# Reading the interface between a minibinder and a ribonuclease HI family protein

The starting design is a 90-residue minibinder that meets its target, a ribonuclease HI family protein from the TACK group of archaea, through both helices and loops.

Target sequence: MRVTVYVDGLCEPFNREGLATYGFVVYIDGSKVHEGCGVVGSGRGFSNNVAEYSGLVAALVYLLERGLEKEEVTVRTDSMLVANQMSGRWRVKGGLYLSRYIEAEKLARNFPKLRVEWVPREENWEADSLSREAYEDHRAKNGPPARYRRHG

Starting design: QNKFRFTKAQKKLIRLFIRLVRLYRKIVKEYGKDSPEAKAFLAFLEAFQKALNAALGGSGNINIDFDDDDELDDLQKEVDSAPDADDDDQ

Modelled complex:
């Protein structure tokens, strides 16, 4: 089987101090089989890159839970940083997202046929819509601390 | 396979952004990360990065850690090695 996952992260209104959410969409052999989204957290320490890597982690966990790790898996992201770091083109030294990068790399070891590719933003619209849906839903409901997801 | 293409104007904007991030790091070193000067420049730099990403359209989505020299250097290498878009005159 060929598995394709689109991943996106969102952190608004301020990078490094916003509400961070993610979305992902899973296709198997060209057919959509799953949509996922969630809230990562809110406040200091939450950035766009934290959201992006959290979405990647969530997608890889989903695939492992479904027993799809041995398939041909392609992850698509519109993040230059994530695509380049996961493919080894860019170094990783630190940053708010470091722990999530480490988690993503650990999970990725279970995927012998994994590719992480960059795509233009207009090709990532479904994952973007899902991250925004999680964002808007949380904002509509929220007074509680953002560190706990209500969903997920 | 992760091939980024930028117009000449987009490359200039990315290089300007890189210079602004380095200036932010100098401001942090001189005044401290929590100083009014550093906070004001950080807000500007975040807005600049957002506007830059809008100007890049489908060409890229740049979100770097302003405190990470390796990410900044890797971005510099990426922009210097990227092919020019076809609307540049040579």
């Amino acid at each position: 089987m060929r598995v394709t996952v689109y991943v996106d992260g969102l952190c608004e209104p301020f990078n490094r101090e916003g509400l961070a959410t993610y979305g992902f969409v899973v296709y198997i052999d060209g057919s959509k089989v799953h949509e996922g989204c969630g809230v990562v957290g809110s406040g200091r320490g939450f950035s766009n890159n934290v959201a992006e890597y959290s979405g990647l982690v969530a997608a890889l966990v989903y695939l492992l839970e479904r027993g799809l790790e041995k398939e041909e898996v392609t992850v698509r992201t519109d993040s230059m940083l994530v695509a380049n770091q996961m493919s080894g083109r860019w170094r990783v030294k630190g940053g708010l997202y470091l722990s999530r990068y480490i988690e993503a790399e650990k999970l990725a070891r279970n995927f012998p046929k994994l590719r992480v590719e960059w795509v233009p933003r207009e090709e990532n619209w479904e994952a973007d819509s899902l991250s925004r849906e999680a964002y808007e839903d949380h904002r509509a409901k929220n007074g509680p601390p953002a560190r706990y997801r209500r969903h997920g | 396979q992760n091939k980024f293409r930028f117009t000449k104007a987009q490359k200039k904007l990315i290089r300007l952004f890189i210079r602004l991030v380095r200036l932010y790091r100098k401001i942090v070193k001189e005044y401290g990360k929590d100083s009014p000067e550093a906070k004001a420049f950080l807000a500007f730099l975040e807005a600049f990065q957002k506007a830059l990403n809008a100007a890049l359209g489908g060409s890229g989505n740049i979100n770097i850690d302003f405190d990470d020299d390796d990410e900044l250097d890797d971005l510099q290498k990426e922009v210097d090695s990227a092919p020019d878009a076809d609307d540049d005159d040579q």

The binder's N-terminal loop lies over target M80 and W118, and helix 2 reaches target E12, N15 and R16. A long loop then runs past target N48, N49 and D78 into helix 3, which rests against target R89, W90 and R91.

All structures here are modelled, and all effects on binding are predicted from those models rather than measured. Each variant is made from, and compared with, the best design so far, called the current lead.

## The N-terminal loop

The first substitution is N2Q, where the binder's asparagine hydrogen-bonds to the backbone of target W118. It likely makes the binder neither tighter nor looser, and is not kept. Glutamine bonds to the backbone of target V116 instead and lies against E117 and W118, apparently an even exchange.

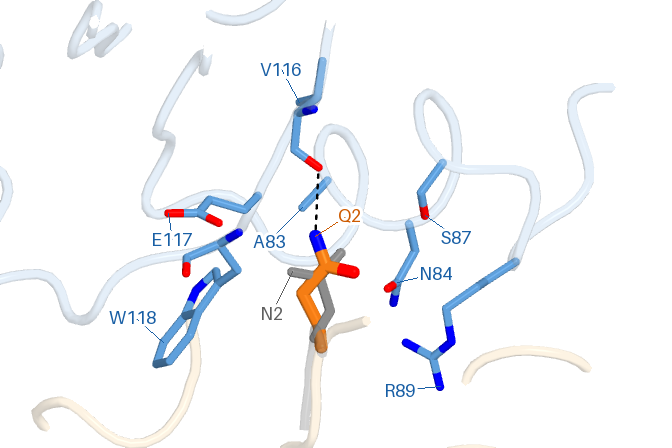
N2Q near target V116, E117 and W118, with the old side chain gray, the new one orange and target residues blue. These views use one predicted model apiece and draw its polar contacts as dashes; the text counts only contacts that most of the models share.

F6I replaces a phenylalanine that rests on target M80. The complex is predicted to form far less readily, and the substitution is dropped. The model finds no dependable placement for the binder. Methionine sits well against aromatic rings, and a shorter, branched isoleucine may be a poor stand-in.

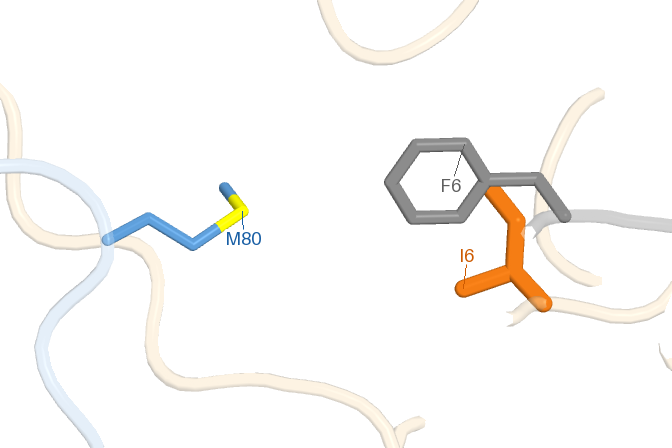
F6I beside target M80.

## The long loop and helix 3

The next variant combines N63Q, F66W and D74Q. Binder N63 hydrogen-bonds to target N48 and, through its backbone, N49, while F66 grazes target R16. D74 lies against target W90 and holds R91 by a salt bridge and a bond to its backbone. The complex is likely far looser, so the starting design stays. No reliable pose emerges. A longer amide at 63 or the lost charge at 74 could be responsible, as could the bulkier ring.

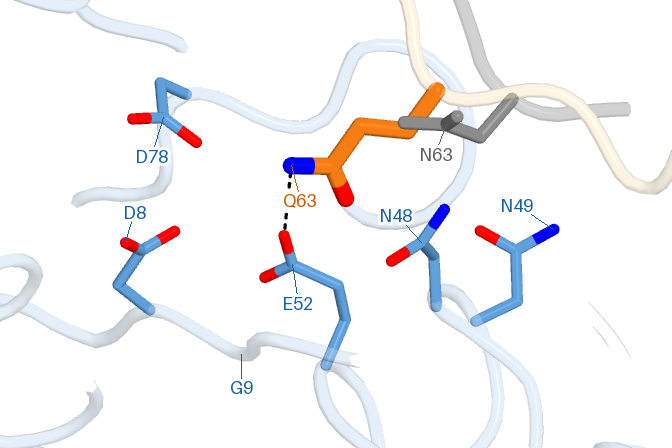
N63Q among target N48, N49, E52 and D78.

N2D, L42R and L75A alter the asparagine bonded to target W118, a helix 2 leucine that brushes target R16, and a helix 3 leucine lying on target W90. The model expects binding to fall sharply, and none is kept. The binder's position is uncertain, but arginine near arginine and lost cover over tryptophan are both plausible costs.

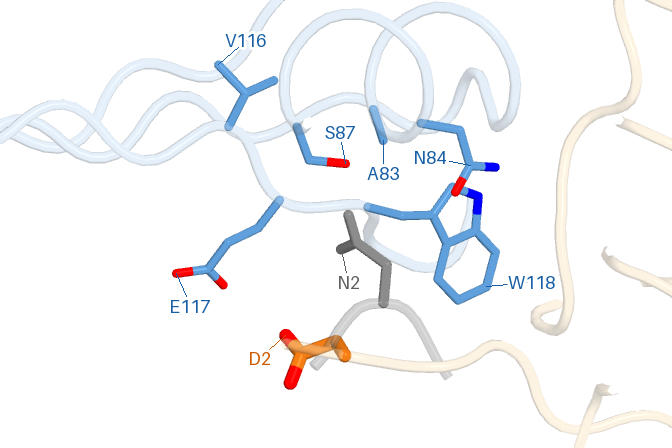
N2D near target V116, E117 and W118.

L42I and L75D revisit the same leucines, by target R16 and W90 respectively. This mutant should bind far less avidly than the current lead and is set aside. Again there is no trustworthy pose. A carboxylate in place of a nonpolar contact is the more drastic change, though it is not tested alone.

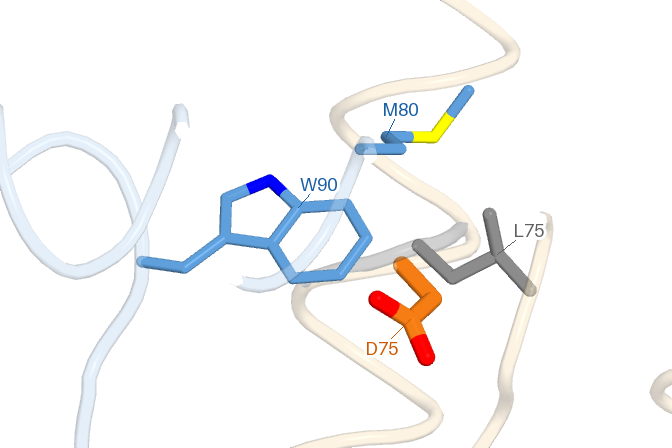
L75D near target M80 and W90, with the variant laid onto the earlier design's pose.

I64A, D65G and E78Q come together. Binder I64 lightly touches target R16, N49, L81 and W90, and D65 forms a salt bridge with target R16. E78 pairs with target R89 while lying against and hydrogen-bonding to W90. The substitutions likely make the binder far looser and are discarded. The model cannot settle on an arrangement, perhaps because the arginines lose acidic partners while glycine slackens the loop.

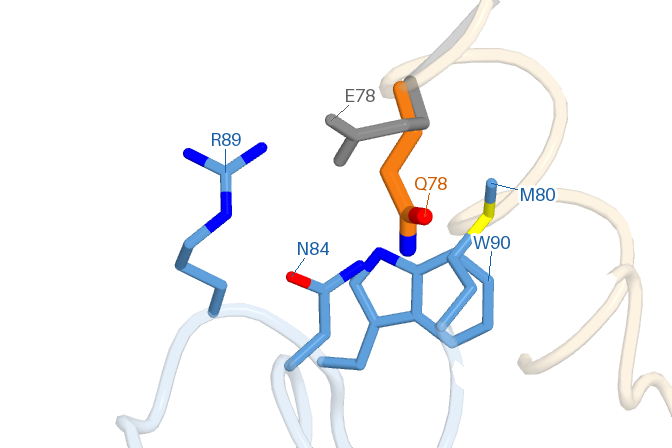
E78Q near target R89 and W90, with the variant overlaid on the earlier design's pose.

D70A and E78I remove that same glutamate and a binder aspartate that contacts target K93 and forms a salt bridge with R91. The complex is predicted to form much less readily, and the lead is unchanged. With no credible pose to inspect, we can only infer that this basic patch of the target prefers acidic neighbors.

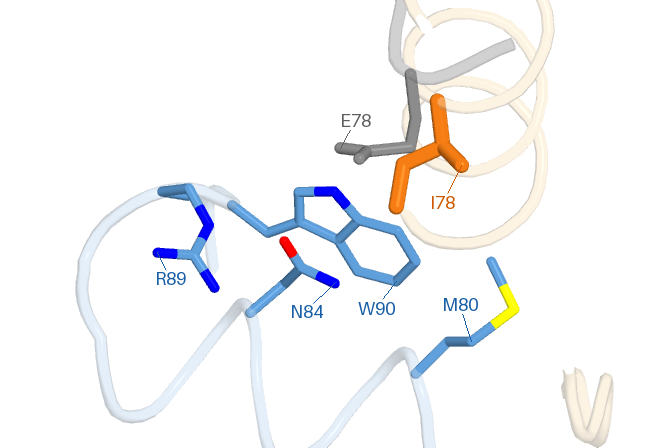
E78I near target N84, R89 and W90.

## Around target M80 and L81

In N61Y, the original asparagine hydrogen-bonds to target D78 and pairs backbone to backbone with target M80. The complex is likely about as tight as before, and the substitution is not adopted. Tyrosine keeps the backbone pairing and leans on target R121, but the bond to D78 goes, as does binder K50's salt bridge with target E12. Gains and losses seem to cancel.

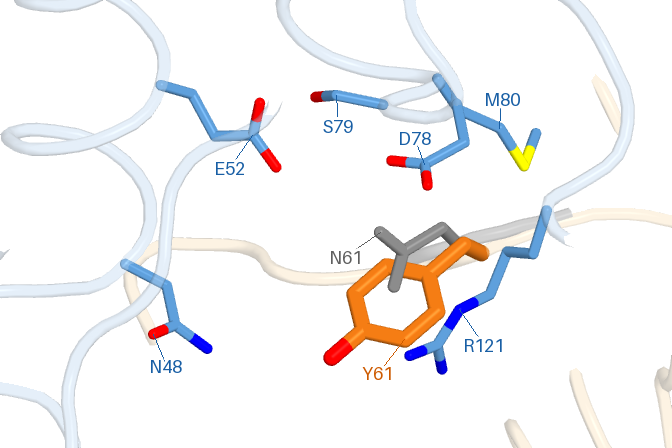
N61Y among target D78, M80 and R121.

N2Q now returns with E46N and E71P. Binder N2 bonds to the target W118 backbone, E46 engages target N15 and R16, and E71 contacts target L81 and hydrogen-bonds to Y97. The model expects binding to rise, and this variant becomes the current lead. Q2 makes no lasting contact here, N46 only skims target F14 and N15, and P71 settles against target L81 and W90. Proline may suit that nonpolar spot and steady the loop, even though binder D70 lets go of target R91. N2Q alone was neutral, which points toward the other substitutions without separating them.

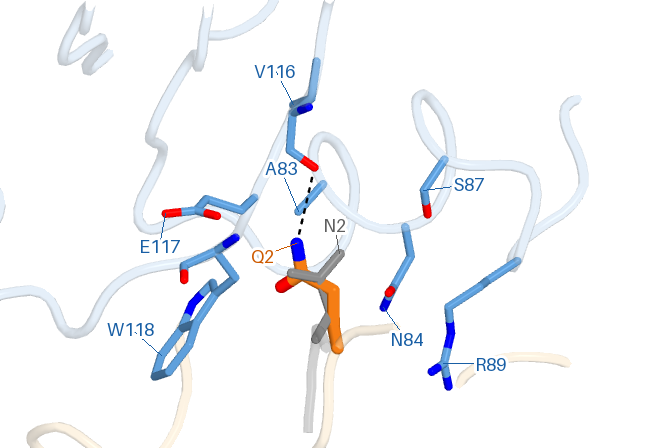
N2Q alongside target V116, E117 and W118.

I62L changes another binder residue resting on target M80. The mutant should bind much as the current lead does, so isoleucine stays. Leucine makes the same contact, suggesting that either shape of hydrophobic side chain serves.

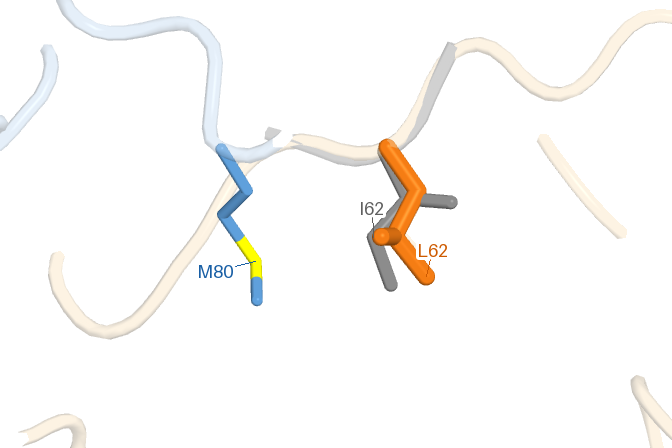
I62L beside target M80.

S59D and L75F change a loop serine that grazes target W118 and the leucine on target W90. They likely make the binder far looser and are rejected. No convincing pose is found. Phenylalanine may crowd the tryptophan, but the new charge at 59 could also be at fault.

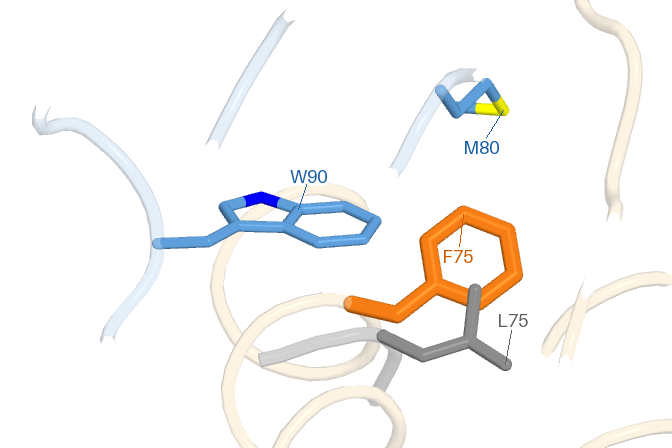
L75F near target M80 and W90.

## Target R16 and the W90 face

K33E reverses the charge of a binder loop lysine close to target R16. The complex is predicted to form more readily, and the variant becomes the current lead. E33 forms a salt bridge with R16, and the backbone of binder F66 also bonds to that arginine, while binder D67 gives up its own bridge to it. Because this substitution stands alone, the credit is clear, and turning repulsion into attraction is the likely reason.

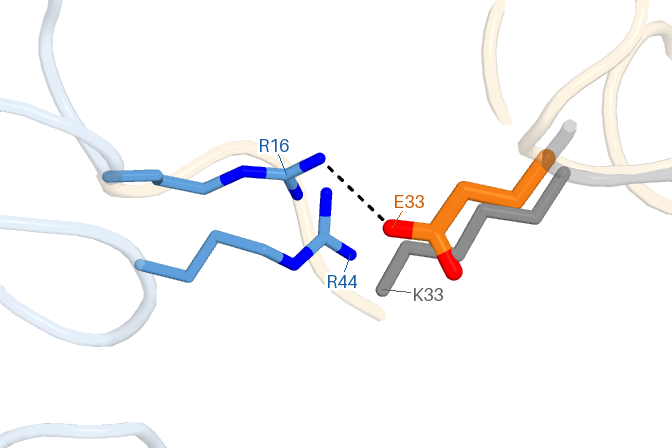
K33E near target R16 and R44.

Next come Q1F, F4I and P71D. Binder Q1 brushes target R89, F4 lies on target M80 and W118, and P71 on target L81 and W90. The complex is likely far looser, and the lead stands. F1 finds no stable partner, I4 keeps the same neighbors, and D71 hydrogen-bonds to target Q85 and Y97. Binder N61 loses its backbone pairing with target M80. The new polar bonds may not repay the lost nonpolar contact and loop alignment.

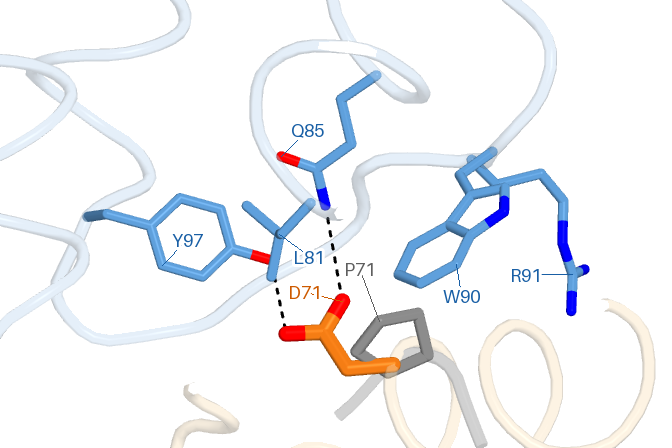
P71D among target L81, Q85, W90 and Y97.

S59I, D69I and E78Q alter the serine near target W118, an aspartate against target K93 and G94, and the glutamate that holds target R89 and W90. The model expects a steep fall in binding, and none is kept. I59 gains contact with W118, while I69 has no regular partner. Q78 bonds to target N84 and W90 but cannot form the salt bridge with R89. Binder E33 and K50 lose their bridges too, so weaker charge pairing is a reasonable explanation.

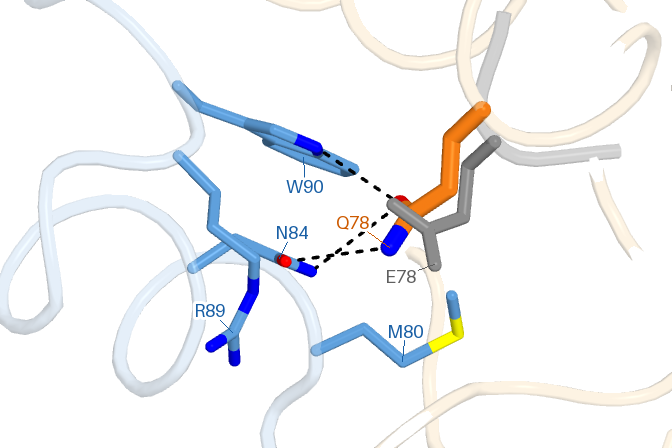
E78Q among target N84, R89 and W90.

I64M is paired with P71D. Binder I64 bonds through its backbone to target N15, and P71 rests on target L81 and W90. The mutant should bind less avidly than the current lead and is not carried forward. M64 keeps the backbone bond and reaches L81 and W90, while D71 again turns to target Q85 and Y97. Binder N61 loses its bonds to target D78. Both P71D variants disturb N61, hinting that proline helps position the loop.

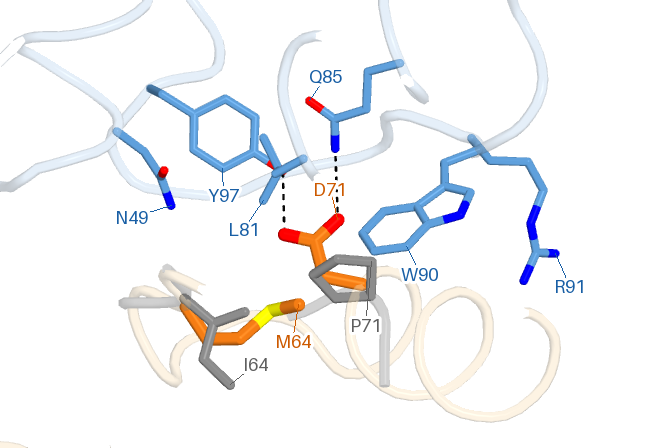
P71D and I64M near target N49, L81, Q85, W90 and Y97.

K50H, F66D and D74W change the binder lysine paired with target E12, the residue whose backbone bonds to target R16, and the aspartate on target W90 and R91. They likely make the binder far looser, so all are dropped. The model gives no firm placement. Histidine is mostly uncharged and tryptophan is bulky and neutral, so lost salt bridges may contribute.

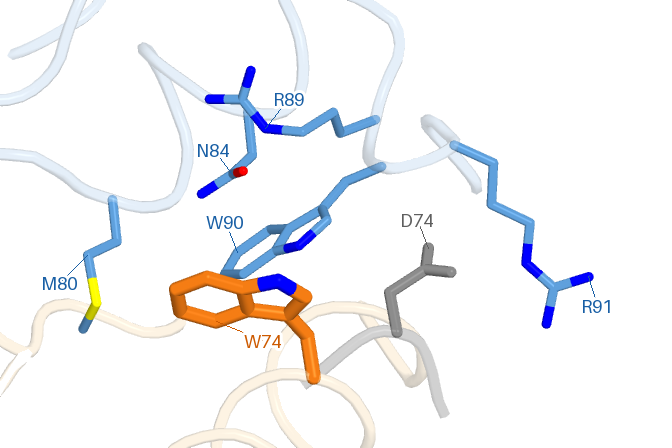
D74W near target R89, W90 and R91.

Y24K and K26R both lie in helix 1, where binder Y24 hydrogen-bonds to target R16 and K26 has no consistent target contact. The complex is predicted to form more readily, and this variant becomes the current lead. K24 puts a positive charge near R16, and R26 still makes no lasting contact. The contacts do not explain the gain.

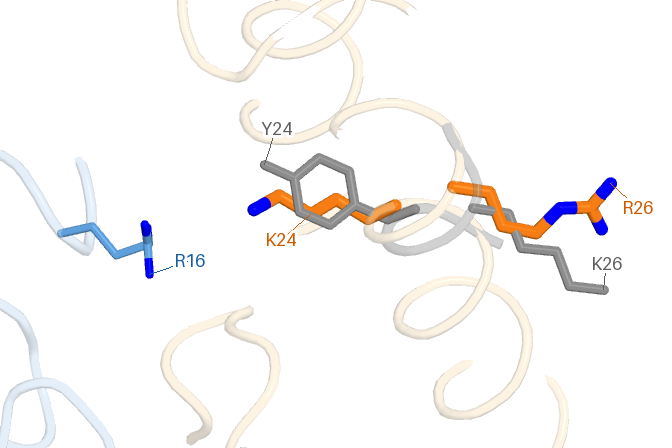
Y24K and K26R, shown with target R16.

I62A and D74E shorten the binder residue on target M80 and lengthen the one that lies against target W90 and bonds to the R91 backbone. The complex is likely far looser, and neither is kept. The binder shifts: A62 touches target M80 and W118, E74 keeps W90 but loses the R91 bond, and binder E33 parts from target R16. Either size change might unseat the interface.

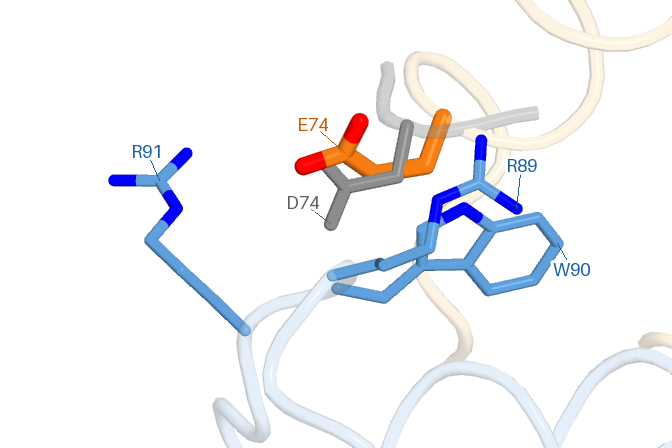
D74E near target R89, W90 and R91.

## What this target wants

The best design carries N2Q, Y24K, K26R, K33E, E46N and E71P. It is predicted to bind far better than the starting design, and its interface is modelled with confidence.

Final design: QQKFRFTKAQKKLIRLFIRLVRLKRRIVKEYGEDSPEAKAFLAFLNAFQKALNAALGGSGNINIDFDDDDPLDDLQKEVDSAPDADDDDQ

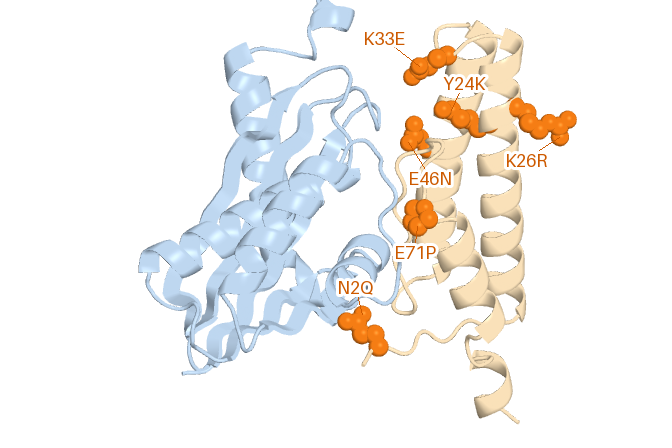
The whole final complex, with the target pale blue, the binder pale orange and side chains that differ from the start as orange spheres.

The predictions favor nonpolar cover over target M80, W118, L81 and W90. In the binder, that means phenylalanine at 4 and 6, isoleucine or leucine at 62, proline at 71 and leucine at 75. Of these, F6 has the most direct support, since replacing it alone is predicted to be very costly.

They also favor acids facing the target's arginines: binder E33 and D67 at R16, D34 at R44, and E78 at R89, with the short D74 bonding to the R91 backbone. K33E gives the clearest evidence, although K24 shows that a positive charge near target R16 can be accommodated. Binder K50 supplies the opposite charge for target E12.

Between these patches, binder residues 61 to 65 provide backbone bonds and small polar side chains for target N48, N49, D78 and M80. Position 61 also accepts tyrosine, and position 2 takes asparagine or glutamine.

The predictions argue against isoleucine at 6, aspartate at 71 and the replacements tried for D74, L75 and E78. Apart from F6I, those warnings come from combined substitutions, so they mark suspects rather than isolated causes.